Designing a minibinder against a BrnT family toxin

The site on this BrnT family toxin from Pseudomonadota posed a mixed chemical problem. A short helix offered nonpolar side chains to bury, but charged groups, mostly lysines and arginines, lay among and beside them and needed either water or polar partners.

Target sequence: MKIEFDPLKNAINFAKHGVYFTKASKLDWDAIVIYEDRRIDYSEARYIGYAPLNIRLYYVIFTVRHDAYRIISLRKANDRELERYEKTVKTVH

Starting binder, 88 residues: QKKIDKKYLKEAIDMVDSTIDKMSNKEFDSSINRFFKENPGKTKDFKKKYKKVPKTGSEKETYKELRKIGKDFIKRIVEEGSDFDDDQ

Binder helix 1 initially lay along the target from Pro7 and Leu8 to Phe14, Ala15 and Tyr20. Helix 2 reached target Asp6 and Ile12, while helix 4 covered Leu8, Ile12 and Ala15. All structures and effects on binding described here were computed, so they are plausible estimates rather than measurements. Each binder mutant was compared with the working design, beginning with the starting sequence, and mutations were carried forward only where stated.

1. S31P, R34F and I74V replaced a serine hydrogen-bonded to target Asp6, an arginine salt-bridged to the same aspartate, and an isoleucine against target Leu8. The mutant was predicted to bind far worse and could not be placed reliably. Losing both partners of Asp6 or distorting helix 2 may have contributed, but the effects were inseparable.

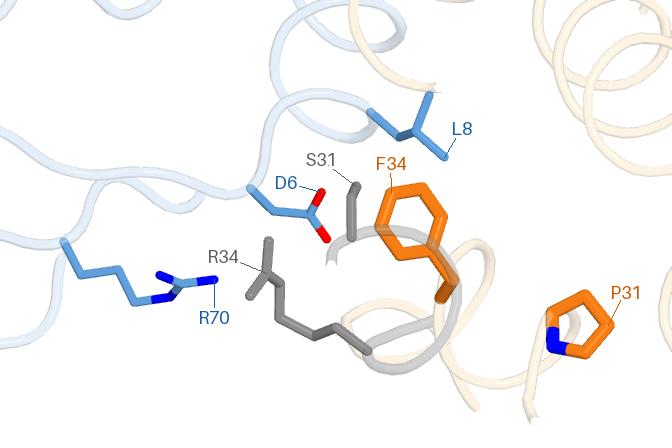
R34F and S31P are shown with old side chains in gray, new ones in orange, and target Asp6, Leu8 and Arg70 in blue. Each close-up shows one of several predicted models, with close polar atoms joined by dashes; the description keeps to bonds found in a majority of the models.

2. R34P alone removed the arginine, which paired with target Asp6 but also sat near the positive charge of target Arg70. This mutant was predicted to bind better and became the working design. The proline made no lasting target contact, but binder Met15 gained target Phe14, Met23 gained Leu8, and Asp86 paired with Arg46. Relief of charge repulsion may have outweighed the lost salt bridge.

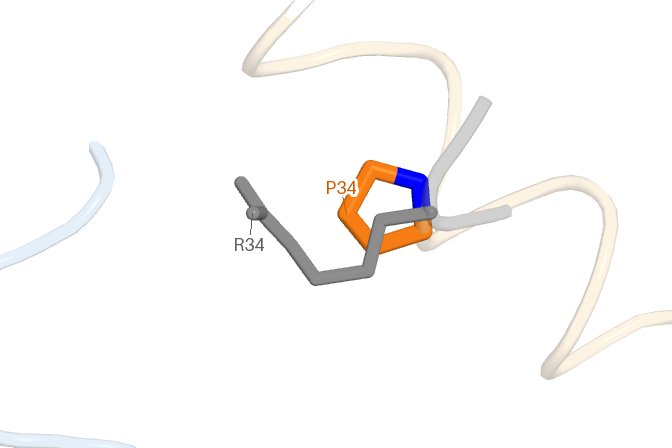
R34P is shown with the old binder overlaid on the new pose and no target residue close enough to draw.

3. F28L changed a helix 2 residue with no stable target contact, I74L a neighbor of target Leu8, and D86N a tail aspartate that paired with target Lys9 and Arg46 and touched Ile72. Together they gave a mutant predicted to bind far worse. Binder Leu74 still met Leu8, but Asn86 only grazed the basic pair, and binder Ile20, Ser31 and Val78 lost contacts. No single mutation could be blamed.

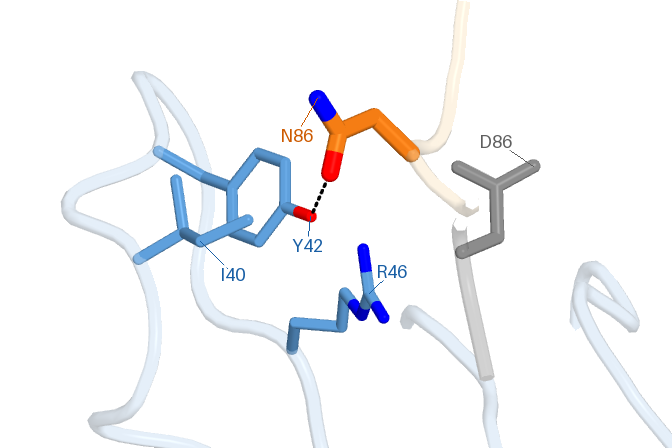
D86N appears near target Ile40, Tyr42 and Arg46, with the old binder overlaid on the new pose.

4. I74L and D86N were repeated with T19A, which shortened a helix 1 threonine lying against target Pro7 and Leu8. The combination was predicted to bind better, and all three mutations were kept. Binder Ala19 retained Pro7, Leu74 retained Leu8, and Asn86 made a backbone hydrogen bond with target Arg39, although Ser31 lost its bond to target Asp6. The contrast with the previous mutant suggested that F28L had hurt, that T19A helped, or both.

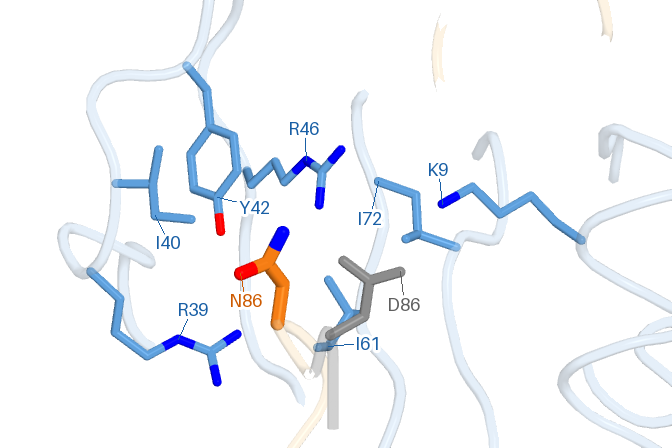
D86N is shown among target residues including Lys9, Arg39, Arg46 and Ile72.

5. G70M added a long side chain at a helix 4 position that had no regular contact with the target. Predicted binding was far worse, with no dependable pose. Interface contacts offered no explanation, though methionine may have crowded the binder's own fold.

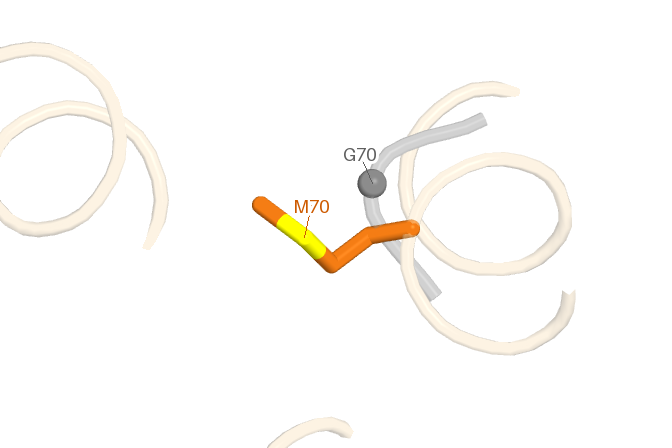
G70M is shown with no target residue within drawing distance.

6. K2E reversed the charge of a helix 1 lysine resting against target Lys16. The mutant was predicted to bind about as well as the working design. The glutamate only brushed Lys16, so the opposite charges apparently formed no useful pair, while binder Gln88 gained a backbone hydrogen bond to target Arg39.

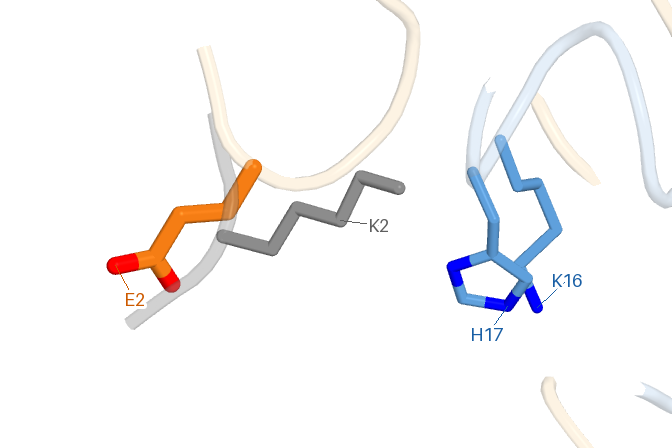
K2E appears beside target Lys16 and His17.

7. K2R, M15R and V16I all altered helix 1, where Lys2 touched target Lys16, Met15 nestled among target Asn10, Ala11, Phe14 and Tyr20, and Val16 skimmed target Leu8 and Ala11. The result was predicted to bind far worse. Binder Arg2 made no persistent contact, Ile16 met Ala11, and Arg15 kept only Tyr20, adding a hydrogen bond to it. That bond was probably poor compensation for methionine's broad packing, although M15R was not tested alone.

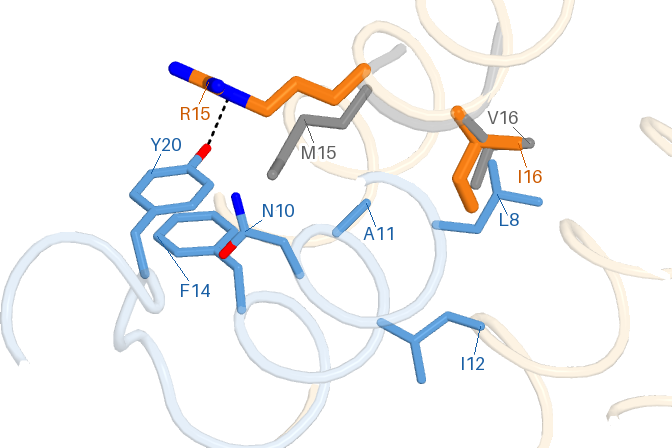
M15R and V16I are shown with target residues including Asn10, Ala11, Phe14 and Tyr20.

8. P34K returned a positive charge to helix 2, replacing a proline that did not engage the target. This single mutation made predicted binding far worse. The lysine found no partner either, and despite gains elsewhere, binder Ile20, Phe35 and Asn86 lost contact with target Leu8, Lys9 and Arg39, respectively. Since both lysine and arginine fared worse than proline, nearby basic target residues may have disfavored a cation, or proline may have shaped the helix usefully.

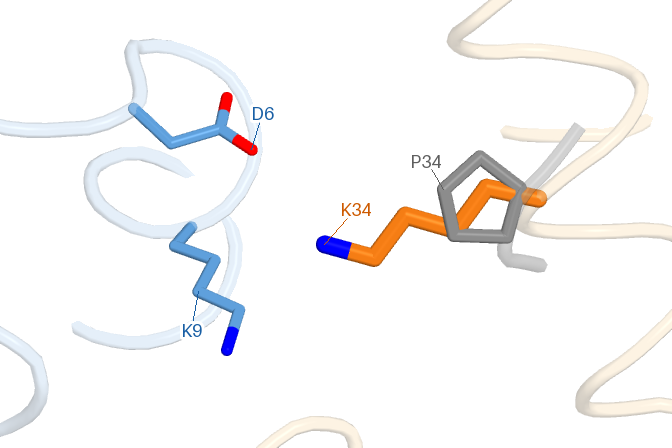
P34K appears near target Asp6 and Lys9, with the old binder overlaid on the new pose.

9. A12R enlarged a helix 1 alanine facing target Ala15, while D87Y and Q88Y replaced tail residues that paired with target Lys16 and grazed Arg39, respectively. The mutant was predicted to bind far worse, and its placement was uncertain. Arginine may not have fitted between the helices, but the loss of a tail charge was another possible cause.

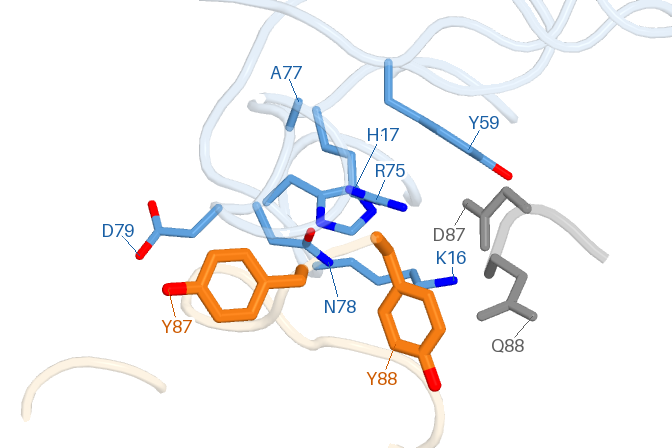
D87Y and Q88Y are overlaid on the earlier pose, near target residues including Lys16, His17, Tyr59 and Arg75.

10. V78G removed a helix 4 side chain that leaned on target Ile12. Without it, the binder was predicted to bind far worse, and no reliable complex emerged. Glycine probably cost both nonpolar packing and helix stability, because its flexible backbone resists being held in a helix.

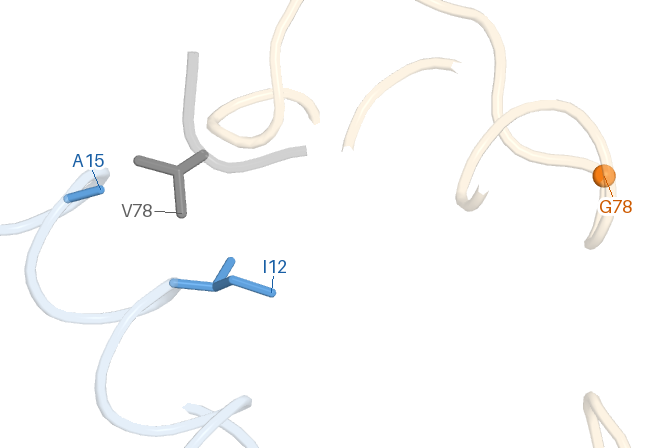
V78G is overlaid on the earlier pose beside target Ile12 and Ala15.

11. Q88K replaced the terminal glutamine, which lightly touched target Arg39. Predicted binding was essentially unchanged. The lysine had no consistent target partner, suggesting that this side chain could stay in solvent at little cost.

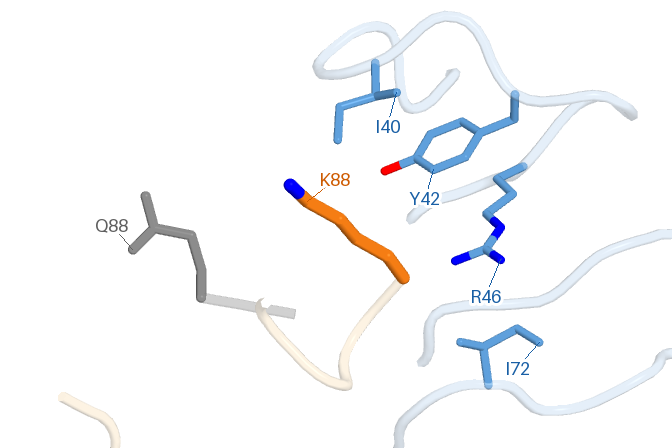
Q88K appears with target Ile40, Tyr42, Arg46 and Ile72, with the old binder overlaid on the new pose.

12. K2W, F35M and D85W replaced the lysine beside target Lys16, a helix 2 phenylalanine spanning target Leu8, Lys9 and Ile12, and a tail aspartate paired with Lys16. The mutant was predicted to bind worse. In a shifted pose, binder Trp2 met target Lys16, His17 and Arg75, while Met35 disengaged and Trp85 took over the phenylalanine's patch. The added aromatic surface seemed to rearrange the interface without making up for what was lost.

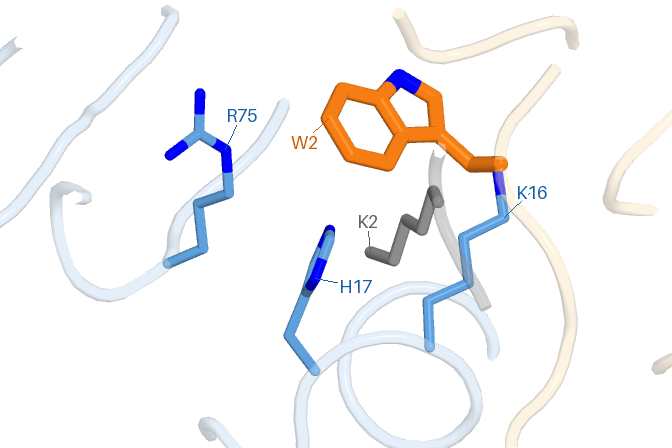
K2W appears near target Lys16, His17 and Arg75, with the old binder overlaid on the new pose.

13. A12G removed the methyl group against target Ala15, F35H changed the ring over target Leu8, Lys9 and Ile12, and S58D altered a loop residue outside the interface. This set was predicted to bind far worse. Binder Gly12 made only glancing contacts, His35 gained a hydrogen bond to target Asp6 but left Ile12, and Asp58 remained uninvolved. Binder Ile77 also lost Ile12, so poorer nonpolar coverage was a plausible cause.

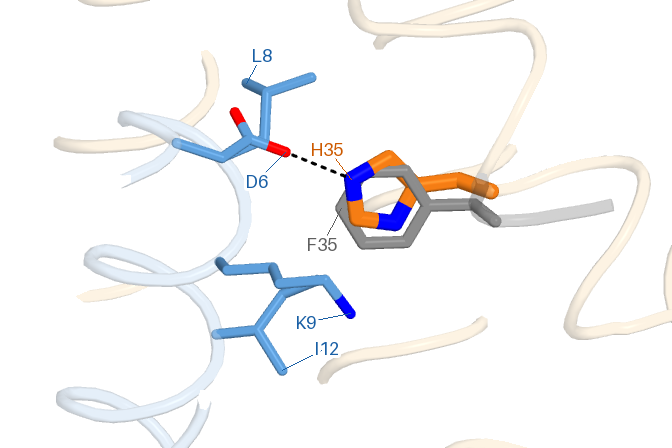
F35H is shown with target Asp6, Leu8, Lys9 and Ile12.

14. L9V, S30K and F84I changed residues in helix 1, helix 2 and the tail, none in sustained contact with the target. The mutant was predicted to bind better, and all three entered the working design. The new side chains also stayed off the target, but binder Ser31 regained target Asp6, and binder Asp87 exchanged its salt bridge with target Lys16 for bridges with Lys9 and Arg46. The benefit was presumably indirect and could not be assigned to one mutation.

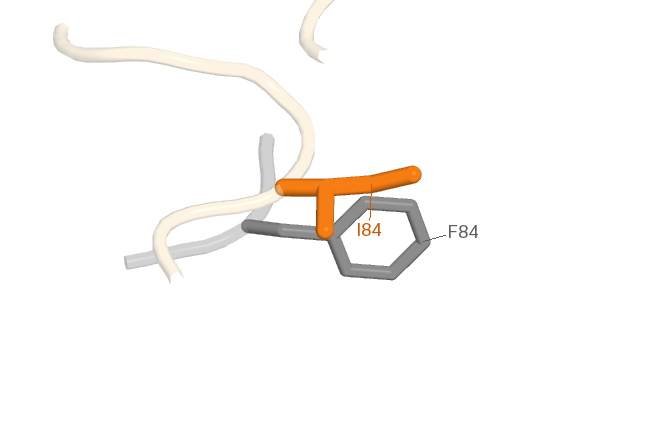
F84I is shown with no target residue near enough to include.

15. E11W replaced a helix 1 glutamate that lay against target Phe14 and hydrogen-bonded to Tyr20. With tryptophan there, the binder was predicted to bind far worse. The ring kept Phe14 but not the hydrogen bond, and its bulk may have disturbed its neighbors: binder Tyr8 lost target His17, and Met15 lost target Asn10 and Phe14.

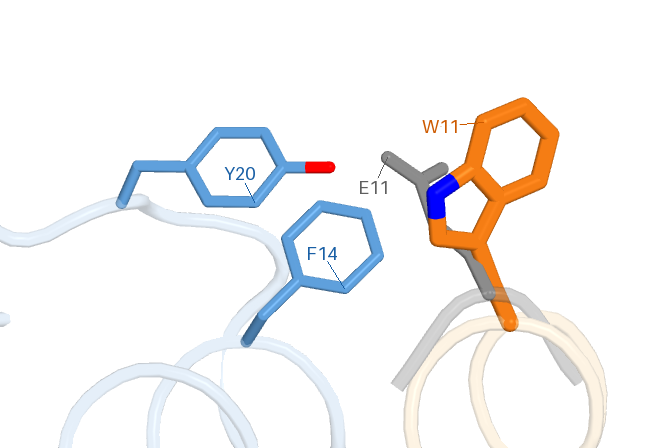
E11W appears beside target Phe14 and Tyr20.

16. Y8M replaced a helix 1 tyrosine covering target Phe14, Ala15, His17 and Gly18, alongside A12G opposite target Ala15 and F35Y over target Leu8, Lys9 and Ile12. Binding was predicted to be far worse. The pose moved, with binder Met8 keeping only Phe14 and Gly18, Gly12 scarcely reaching the target, and Tyr35 losing Leu8. Binder Glu11 also lost its partners, suggesting that helix 1 had become poorly seated.

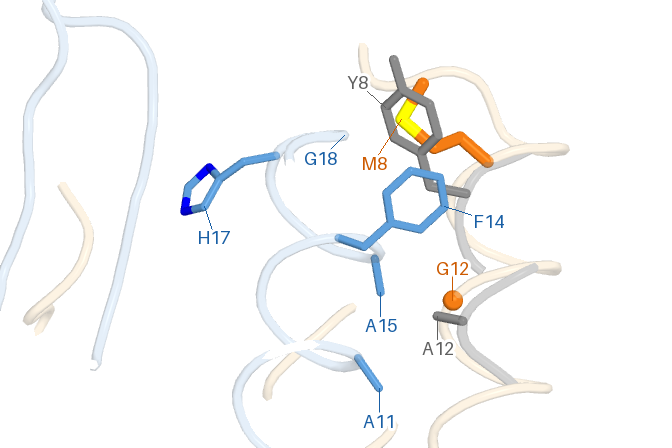
Y8M and A12G are shown with target Ala11, Phe14, Ala15, His17 and Gly18.

17. Y8K changed only that tyrosine, spread across target Phe14, Ala15, His17 and Gly18. The mutant was predicted to bind far worse. Lysine retained just Phe14, and binder Asp87 moved from target Lys9 and Arg46 back to Lys16. As with methionine, a narrow, flexible chain apparently could not cover the end of the target helix as the ring had.

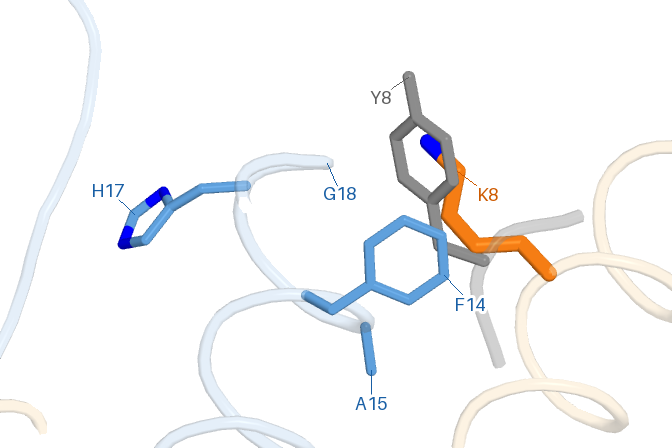
Y8K appears with target Phe14, Ala15, His17 and Gly18.

18. V78I added a carbon to the valine against target Ile12. The mutant was predicted to bind about equally well, and valine was retained. Isoleucine contacted target Ala15 instead. Taken with the glycine result, this suggested that the position needed nonpolar bulk but allowed some variation in shape.

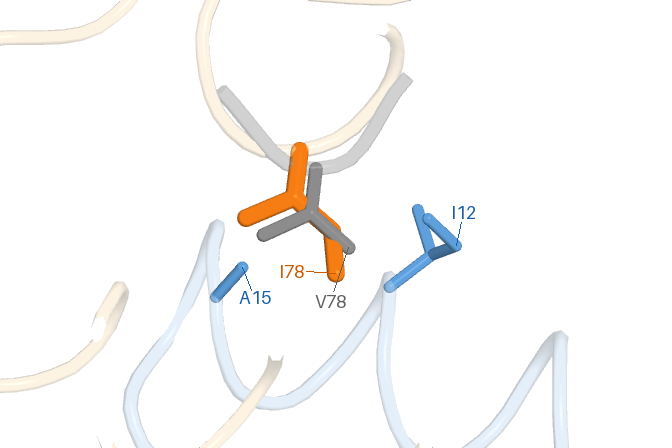
V78I is shown beside target Ile12 and Ala15.

19. Q1Y and V9L changed residues without settled target contacts, while M23F replaced a loop methionine against target Pro7 and Leu8. This mutant was predicted to bind far worse and gave no trustworthy pose. A rigid ring may have fitted less well than flexible methionine, but the other mutations could not be excluded.

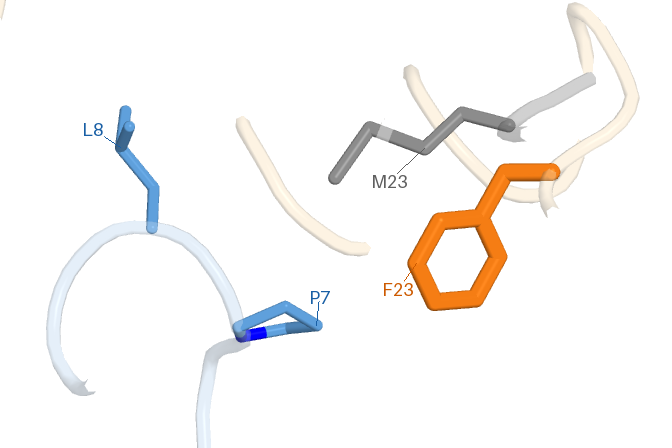
M23F appears beside target Pro7 and Leu8.

The best design overall was mutant 14, which carried L9V, T19A, S30K, R34P, I74L, F84I and D86N. It had a confidently modelled interface and was predicted to bind far better than the starting binder.

Final sequence: QKKIDKKYVKEAIDMVDSAIDKMSNKEFDKSINPFFKENPGKTKDFKKKYKKVPKTGSEKETYKELRKIGKDFLKRIVEEGSDIDNDQ

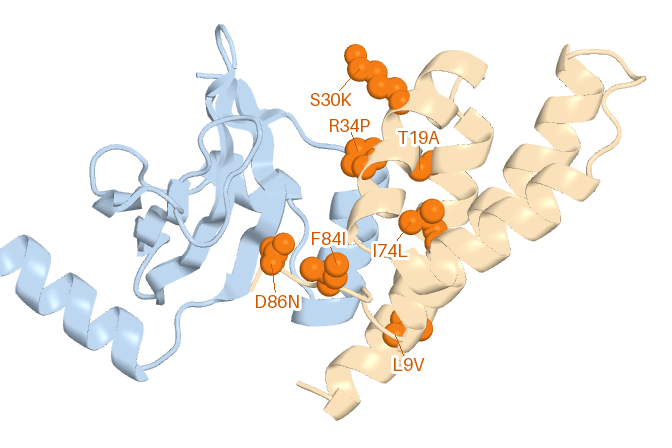
The final complex is shown with the target in pale blue, the binder in pale orange, and side chains that differ from the start as orange spheres.

The predictions favored close nonpolar coverage of the target helix, with polar partners around its edges. On binder helix 1, that meant aromatic Tyr8 over target Phe14 and its neighbors, and Glu11 hydrogen-bonded to target Tyr20. Small Ala12 and flexible, nonpolar Met15 also appeared preferred, though the evidence came only from combined mutations. Binder Ala19, Ile20, Met23, Phe35, Leu74, Ile77 and Val78 supplied the hydrophobic surface around target Pro7, Leu8 and Ile12, with isoleucine tolerated at position 78.

At the edges, the favored design paired binder Ser31 with target Asp6 and set acidic Glu38, Asp85 and Asp87 against the target's Lys9, Lys16 and Arg46 region. Backbone hydrogen bonds tied the tail to target Arg39, Arg46, Tyr59 and Ser73. The predictions argued most directly against a basic residue in place of binder Pro34, lysine at 8, tryptophan at 11, methionine at 70 and glycine at 78. More tentatively, they disfavored trading established nonpolar packing for a new hydrogen bond.